The binder covered a patch of the target, a Knr4/Smi1-like domain-containing protein from Actinomycetes, where short strands and loops lay beside a helix rich in acidic residues. It was a minibinder of 65 residues and met this surface mainly with its second and third helices.

Target sequence: MSEPTGLDALRRLMPPPKDGDTTVDWAALATSWGKPFPDDFRRFMEVYGAGAVQNYLSIGRPEPKVPLDQAPRDGMVIETANAEADWETEEKSPELEGTSPVLISWGVSATADMLCWDASNDDPAKWPVVVYHRNDCLWSRYDCGMVEFLVRNFRAEWPENPLGGEFLWDVSEVTFQAQG

Starting binder sequence: MSLEEILEELEKKIKETKDEQEKKQLEFFYPFLEEYGDRISEEDLEKYFSSVLKQVEKYRKRKEQ

Predicted starting complex, target first:
Amino acid sequence: MSEPTGLDALRRLMPPPKDGDTTVDWAALATSWGKPFPDDFRRFMEVYGAGAVQNYLSIGRPEPKVPLDQAPRDGMVIETANAEADWETEEKSPELEGTSPVLISWGVSATADMLCWDASNDDPAKWPVVVYHRNDCLWSRYDCGMVEFLVRNFRAEWPENPLGGEFLWDVSEVTFQAQG
Amino acid sequence: MSLEEILEELEKKIKETKDEQEKKQLEFFYPFLEEYGDRISEEDLEKYFSSVLKQVEKYRKRKEQ
Repeated sequence: MSEPTGLDALRRLMPPPKDGDTTVDWAALATSWGKPFPDDFRRFMEVYGAGAVQNYLSIGRPEPKVPLDQAPRDGMVIETANAEADWETEEKSPELEGTSPVLISWGVSATADMLCWDASNDDPAKWPVVVYHRNDCLWSRYDCGMVEFLVRNFRAEWPENPLGGEFLWDVSEVTFQAQG
Repeated sequence: MSLEEILEELEKKIKETKDEQEKKQLEFFYPFLEEYGDRISEEDLEKYFSSVLKQVEKYRKRKEQ
């Protein structure tokens, strides 16, 4: 069996920044999105905040859902819309064929991979991670939350690297740079 | 393409683009390459650059529709 994959494991692999804490009105966010957000993501924001993993994977600041013309140019709303558009046109792995996920973006890599949840389930603890690998042009599902996804990626526990670059794959000391 | 050639092309695209989403992706990609580029094989550099250009092309196509 794999080693523990929760927030404690993440902290050992990727030390939190001193000033990473991000204050979020989670009730307001849940109202705007129509969904509560997963506990591991909320804990991530309390410990790390928004920022970049290895200067390669950008973890976006939680933001209220607003119409696209009112959204920040680099945030959860815009990236969710981008992911929805790519879902409509791009190839799906067998476990995703015929599904209609409710996508919410939580990260984008420097190689333009997209990291989302499928927020279809009313229980956010059951939201899988879904990833668009830009170079392979393929959506894939990972039956875990965001924090577990990161830890297992750092430990190279997937059959193949989910992302286009190797910078989060098989690494023992990971840098997180807070956005501030 | 060499790392230097890719960086020059990116600088040009960042200056010329009027697409805010293209600009933000390129402005994340450029400093990533400055930090890690010497550690990346030429084959992988071309692969990563191609990935970013695919995303940029999708932004352009969406605006044309």

Binder helix 2 ran from target R73 past A110 and Y56 to Q54, while helix 3 crossed target T111, R134 and N135 to reach the acidic helix around D86. Both touched target F167. All structures were computed, and each replacement's effect was judged from the modelled interface rather than measured. Every mutant was made from the best design up to that point, called the parent.

## Mutant 1: P31S

P31S gave a predicted gain in binding. The proline, in helix 2, had made no lasting contact with the target, whereas serine hydrogen-bonded to target N55. Proline also lacks the backbone NH that a regular helix needs, so its removal may have helped too. Although binder Q21 lost its bond to target N82, and binder K24 let go of R73 and E79, this mutant became the parent.

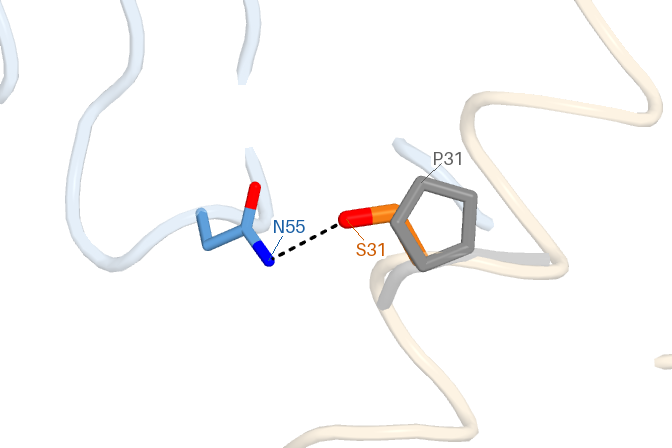
P31S beside target N55, with the old side chain in gray, the new one in orange and the target in blue. Dashes in these pictures mark polar contacts in a single prediction; the text counts only contacts that most of the models share.

## Mutant 2: F29M

F29M was predicted to be strongly deleterious and was discarded. Both side chains only grazed target A110 from helix 2, and the neighbouring binder F28 lost its contact with target N55. These small differences hardly explained so large a loss, though the ring may have supported the binder's own fold.

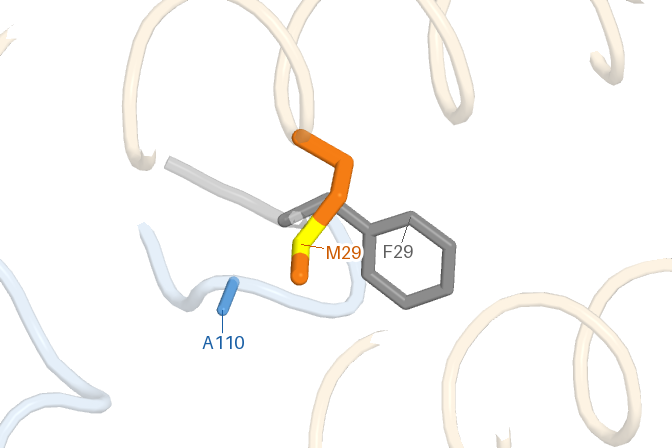
F29M near target A110.

## Mutant 3: F28Y

F28Y made a poorer predicted binder, so the parent stood. In helix 2, phenylalanine had rested against target N55 through S58, as well as S109 and A110. Tyrosine hydrogen-bonded to the backbone of Y56, L57 and S58 but no longer packed against N55 or L57, and binder K47 and V52 lost touch with target N135 and T111, respectively. The new bonds perhaps failed to repay the cost of stripping water from a hydroxyl and fitting it in.

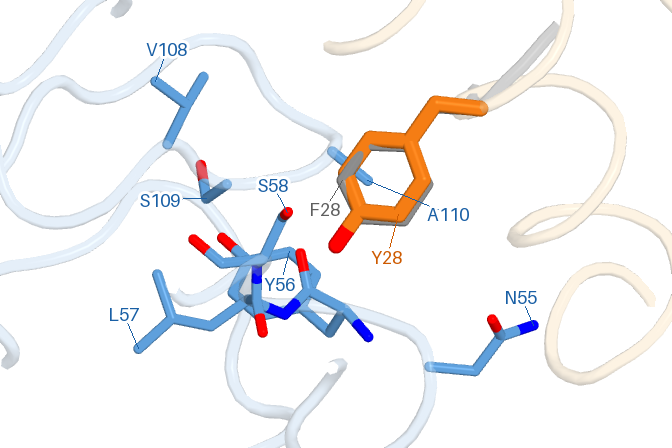
F28Y among target N55 to S58 and V108 to A110.

## Mutant 4: Y48H

Y48H brought a large predicted loss and was not kept. The helix 3 tyrosine had lain against target T111, G164, G165 and F167. With histidine the binder docked differently, and the new ring bonded to the backbone of target N55 while touching Y56 and F167. The smaller, more polar ring probably could not hold the original seat on those loops.

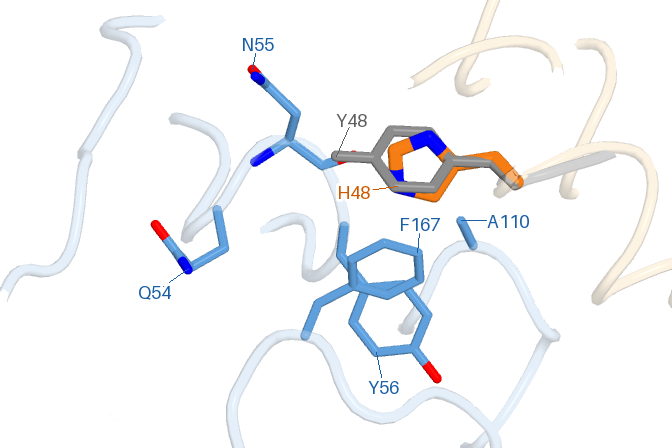
Y48H with target N55, Y56 and F167, the old binder superimposed on the new pose.

## Mutant 5: S51D

S51D was expected to reduce affinity sharply, and serine stayed. From helix 3 it had nestled against target R134 and hydrogen-bonded to N135. Aspartate might seem a natural partner for that arginine, yet the binder shifted, leaving it only brushing target T111 and F167. The site may have had too little room for a larger group, whatever its charge.

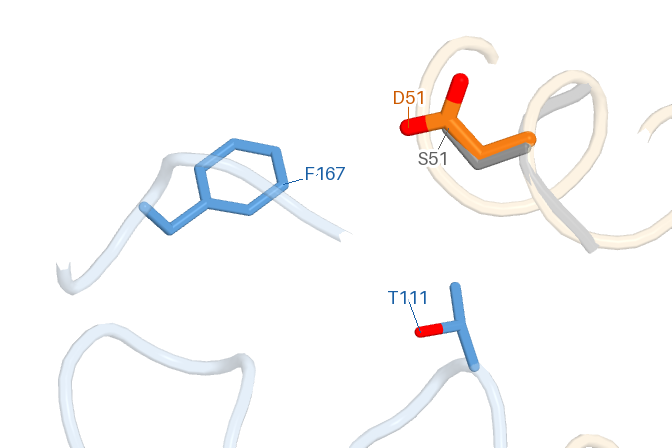
S51D with target T111 and F167, the old binder superimposed on the new pose.

## Mutant 6: F28V

F28V was predicted to be harmful and was set aside. Of the broad target surface beneath the phenylalanine, valine reached only A110. Binder E35 gained packing against target N55, while binder K47 parted from N135. A short, branched side chain apparently could not stand in for the flat ring.

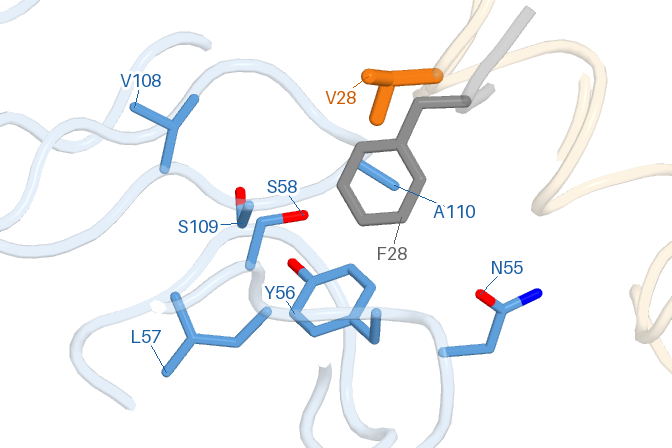
F28V with target N55 to S58 and V108 to A110.

## Mutant 7: R62Q

R62Q produced a much poorer predicted binder and was dropped. Near the end of helix 3, arginine had formed a salt bridge with target D86, hydrogen-bonded to N82 and leaned on A85. The mutant could not be placed reliably, so its contacts were unknown. Glutamine is shorter and uncharged, which plausibly suited the acidic helix less well.

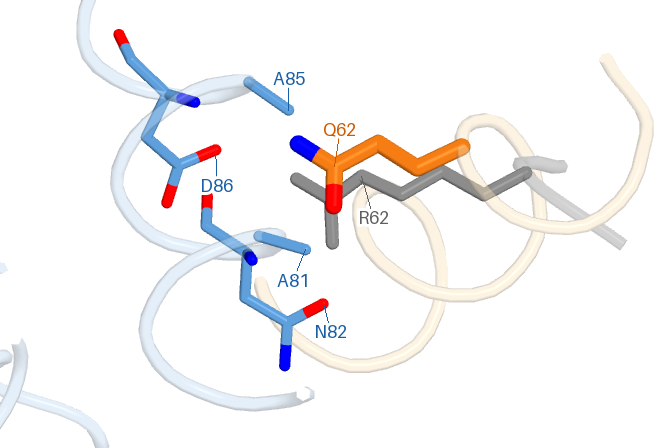
R62Q overlaid on the parent's pose, near target N82, A85 and D86.

## Mutant 8: R62S

R62S was also predicted to be highly deleterious, leaving the parent unchanged. Again no dependable bound arrangement emerged. Serine and glutamine can both form hydrogen bonds, so the two results suggested that polarity alone could not replace arginine's reach and positive charge.

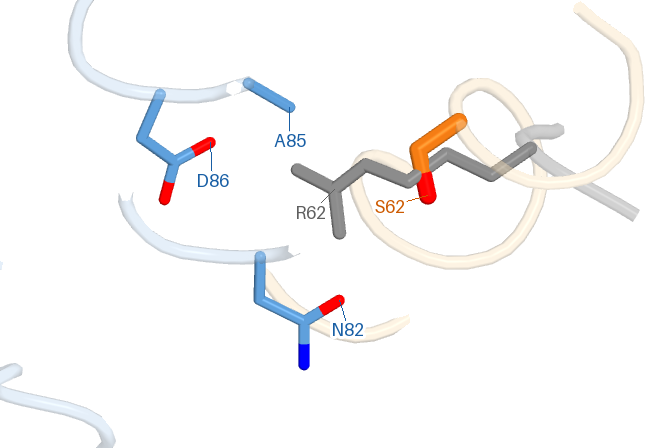
R62S overlaid on the parent's pose, near target N82, A85 and D86.

## Mutant 9: F32Y

F32Y led to a large predicted loss and was rejected. This helix 2 phenylalanine had sat among target Y56, A110 and F167, a largely nonpolar setting. The mutant's position on the target was uncertain, but a reasonable inference was that the added hydroxyl found neither space nor a bonding partner there.

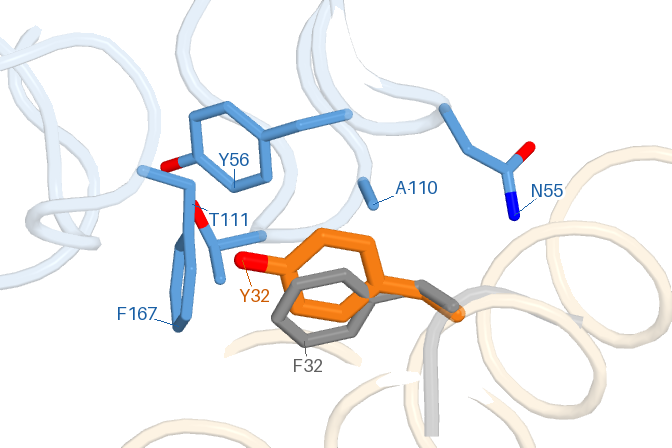
F32Y overlaid on the parent's pose, with target Y56, A110 and F167.

## Mutant 10: Y36H

Y36H was expected to enhance affinity, and it joined P31S in the parent. Like the tyrosine before it, this helix 2 histidine hydrogen-bonded to the backbone of target Q54 and lay against F167. A smaller ring could evidently do both jobs, although the unchanged contacts left the gain unexplained.

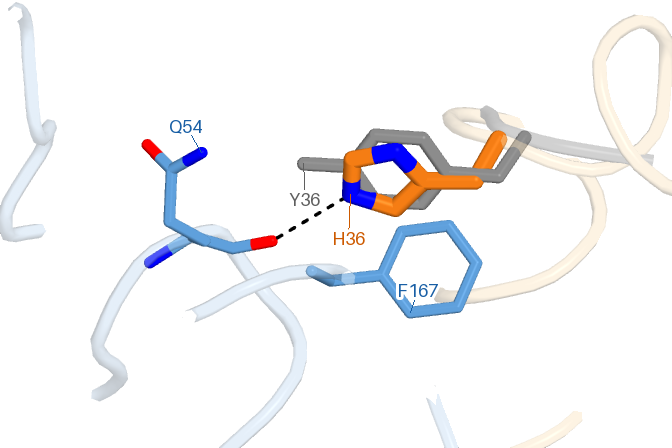
Y36H beside target Q54 and F167.

## Mutant 11: E20D

E20D was predicted to be neutral and was not carried forward. Either acid in this helix 2 position touched target R73. Shortening the side chain by one carbon preserved both charge and contact, which probably accounted for the tolerance.

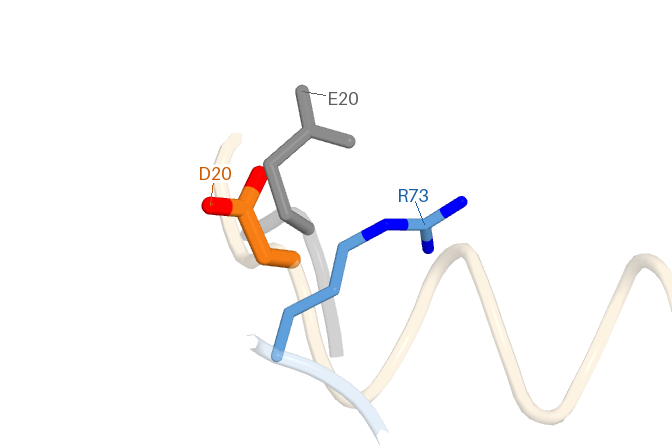
E20D beside target R73.

## Mutant 12: Q55S

Q55S was predicted to be beneficial and entered the parent alongside P31S and Y36H. In helix 3, glutamine had touched target A112 and R134 and hydrogen-bonded to the latter, whereas serine kept only the packing against R134. Elsewhere, binder F32 reached target T111, binder Y48 bonded to the backbone of G164, and binder Y59 bonded to D86. Binder K47, Y48 and R62 gave up packing against target N135, G165 and N82, respectively. The smaller residue may have let the surrounding interface settle more favorably.

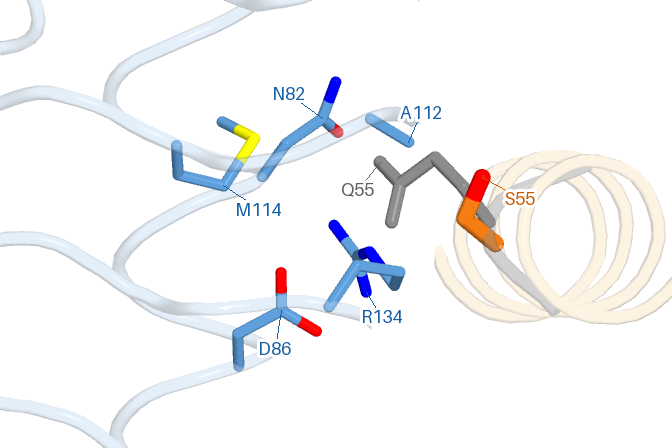
Q55S with target N82, D86, A112, M114 and R134.

## Mutant 13: S51D

S51D, now made in the updated parent, again caused a large predicted loss and was discarded. Serine had still engaged target R134 and N135, and this time the mutant had no trustworthy placement. Shrinking binder residue 55, one helical turn away, had apparently not made aspartate any easier to accommodate.

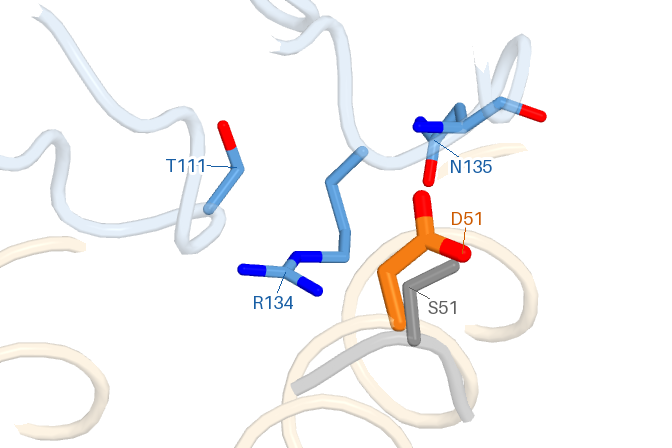
S51D overlaid on the parent's pose, with target T111, R134 and N135.

## Mutant 14: F28M

F28M was expected to reduce affinity, so phenylalanine remained. Methionine held on to target S109 and A110 but missed N55 through S58. Binder Q25 and Y48 lost their bonds to the backbone of target A110 and G164, and binder F32 left T111, although Y48 regained G165. Together with tyrosine and valine, this pointed to a site best filled by an unsubstituted aromatic ring.

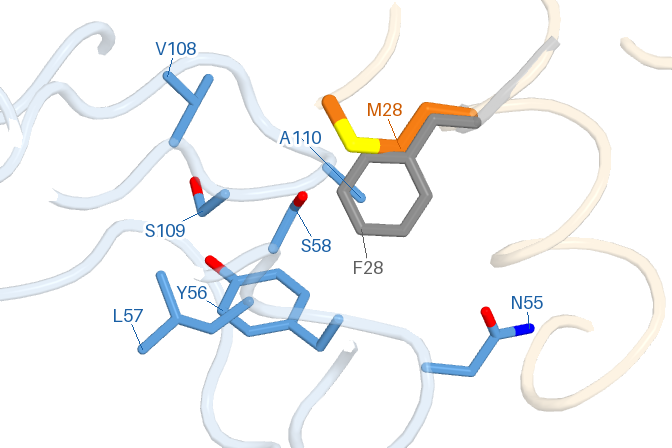
F28M among target N55 to S58 and V108 to A110.

## Mutant 15: Q25R

Q25R was predicted to be harmless but no improvement, and the parent was retained. The helix 2 glutamine had bonded to the backbone of target S109 and A110. Arginine instead formed a salt bridge with target E79, while approaching the positively charged R134, and binder F28 slipped off L57 and S109. The new attraction and these costs may have roughly cancelled.

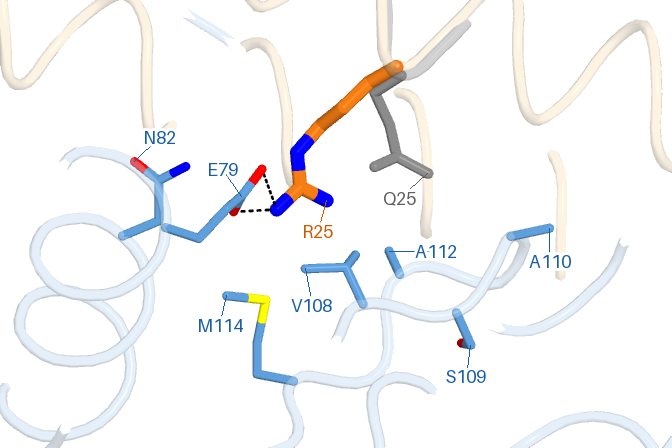
Q25R with target E79, S109 and A110.

## Mutant 16: K23R

K23R left predicted binding about the same and was not adopted. Neither residue made persistent contact with the target from this helix 2 position, so exchanging one positive side chain for another presumably changed little at the interface.

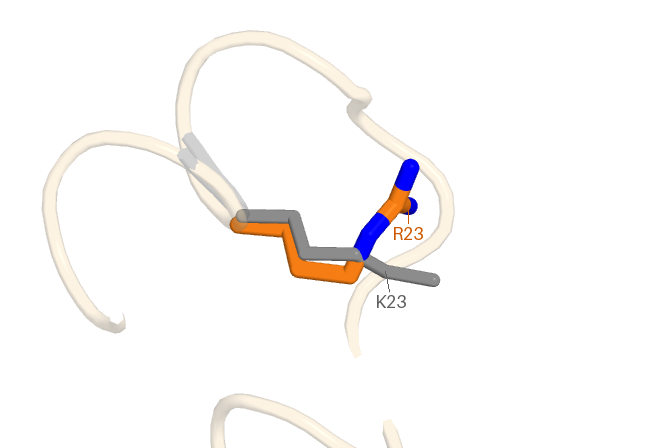
K23R, with no target residue near enough to be drawn.

## Mutant 17: S51L

S51L yielded a far poorer predicted binder and was not kept. Leucine abandoned serine's partners, target R134 and N135, for T111, G165 and F167. Binder Y48 picked up target F167, but binder Q25 lost its bonds to S109 and A110, and binder F28 left L57. With both charged and hydrophobic replacements faring badly, the position seemed to need serine's small size and hydroxyl.

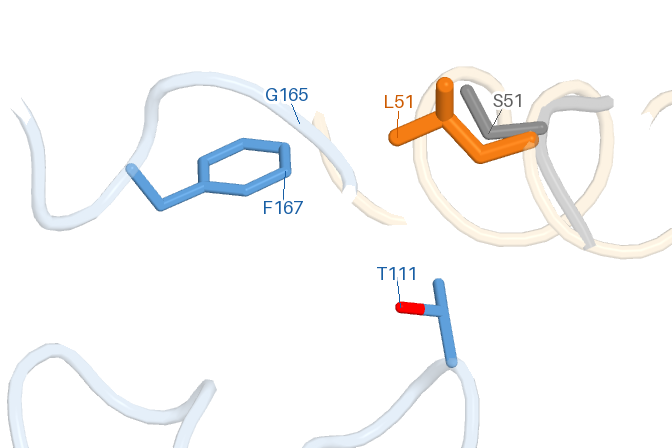
S51L with target T111, G165 and F167, the old binder superimposed on the new pose.

## The final design and what the predictions favored

The best design was P31S/Y36H/Q55S, a far better predicted binder than the start, with a confidently modelled interface.

Final binder sequence: MSLEEILEELEKKIKETKDEQEKKQLEFFYSFLEEHGDRISEEDLEKYFSSVLKSVEKYRKRKEQ

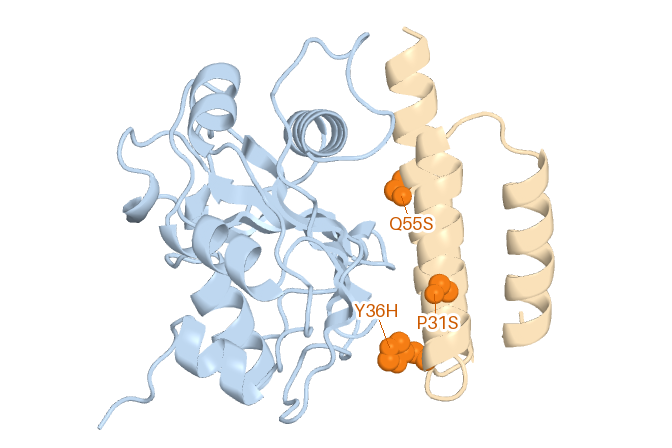
The final complex, with the target in pale blue, the binder in pale orange and the side chains of P31S/Y36H/Q55S as orange spheres.

The predictions favored an aromatic centre on the binder: phenylalanine at 28 across the target strands bearing Y56 and S109, phenylalanine at 32 against target Y56, A110 and F167, and tyrosine at 48 over target T111 and G164. Along helix 3 they favored serines at 51 and 55 beside target R134, then a long, positive arginine at 62 facing the acidic helix. In the final design that arginine paired with target E88, while binder K58, never varied, paired with D86 and E90. Near target N55 and Q54, serine at binder position 31 and histidine at 36 were preferred, both forming hydrogen bonds.

Binder positions 20, 23 and 25 tolerated the replacements tried. The predictions argued against proline at 31, larger residues at 51, shorter neutral ones at 62, and an extra hydroxyl at 28 or 32. They also disfavored giving up the six-membered ring at 28 or 48, or even at 29, where it scarcely met the target.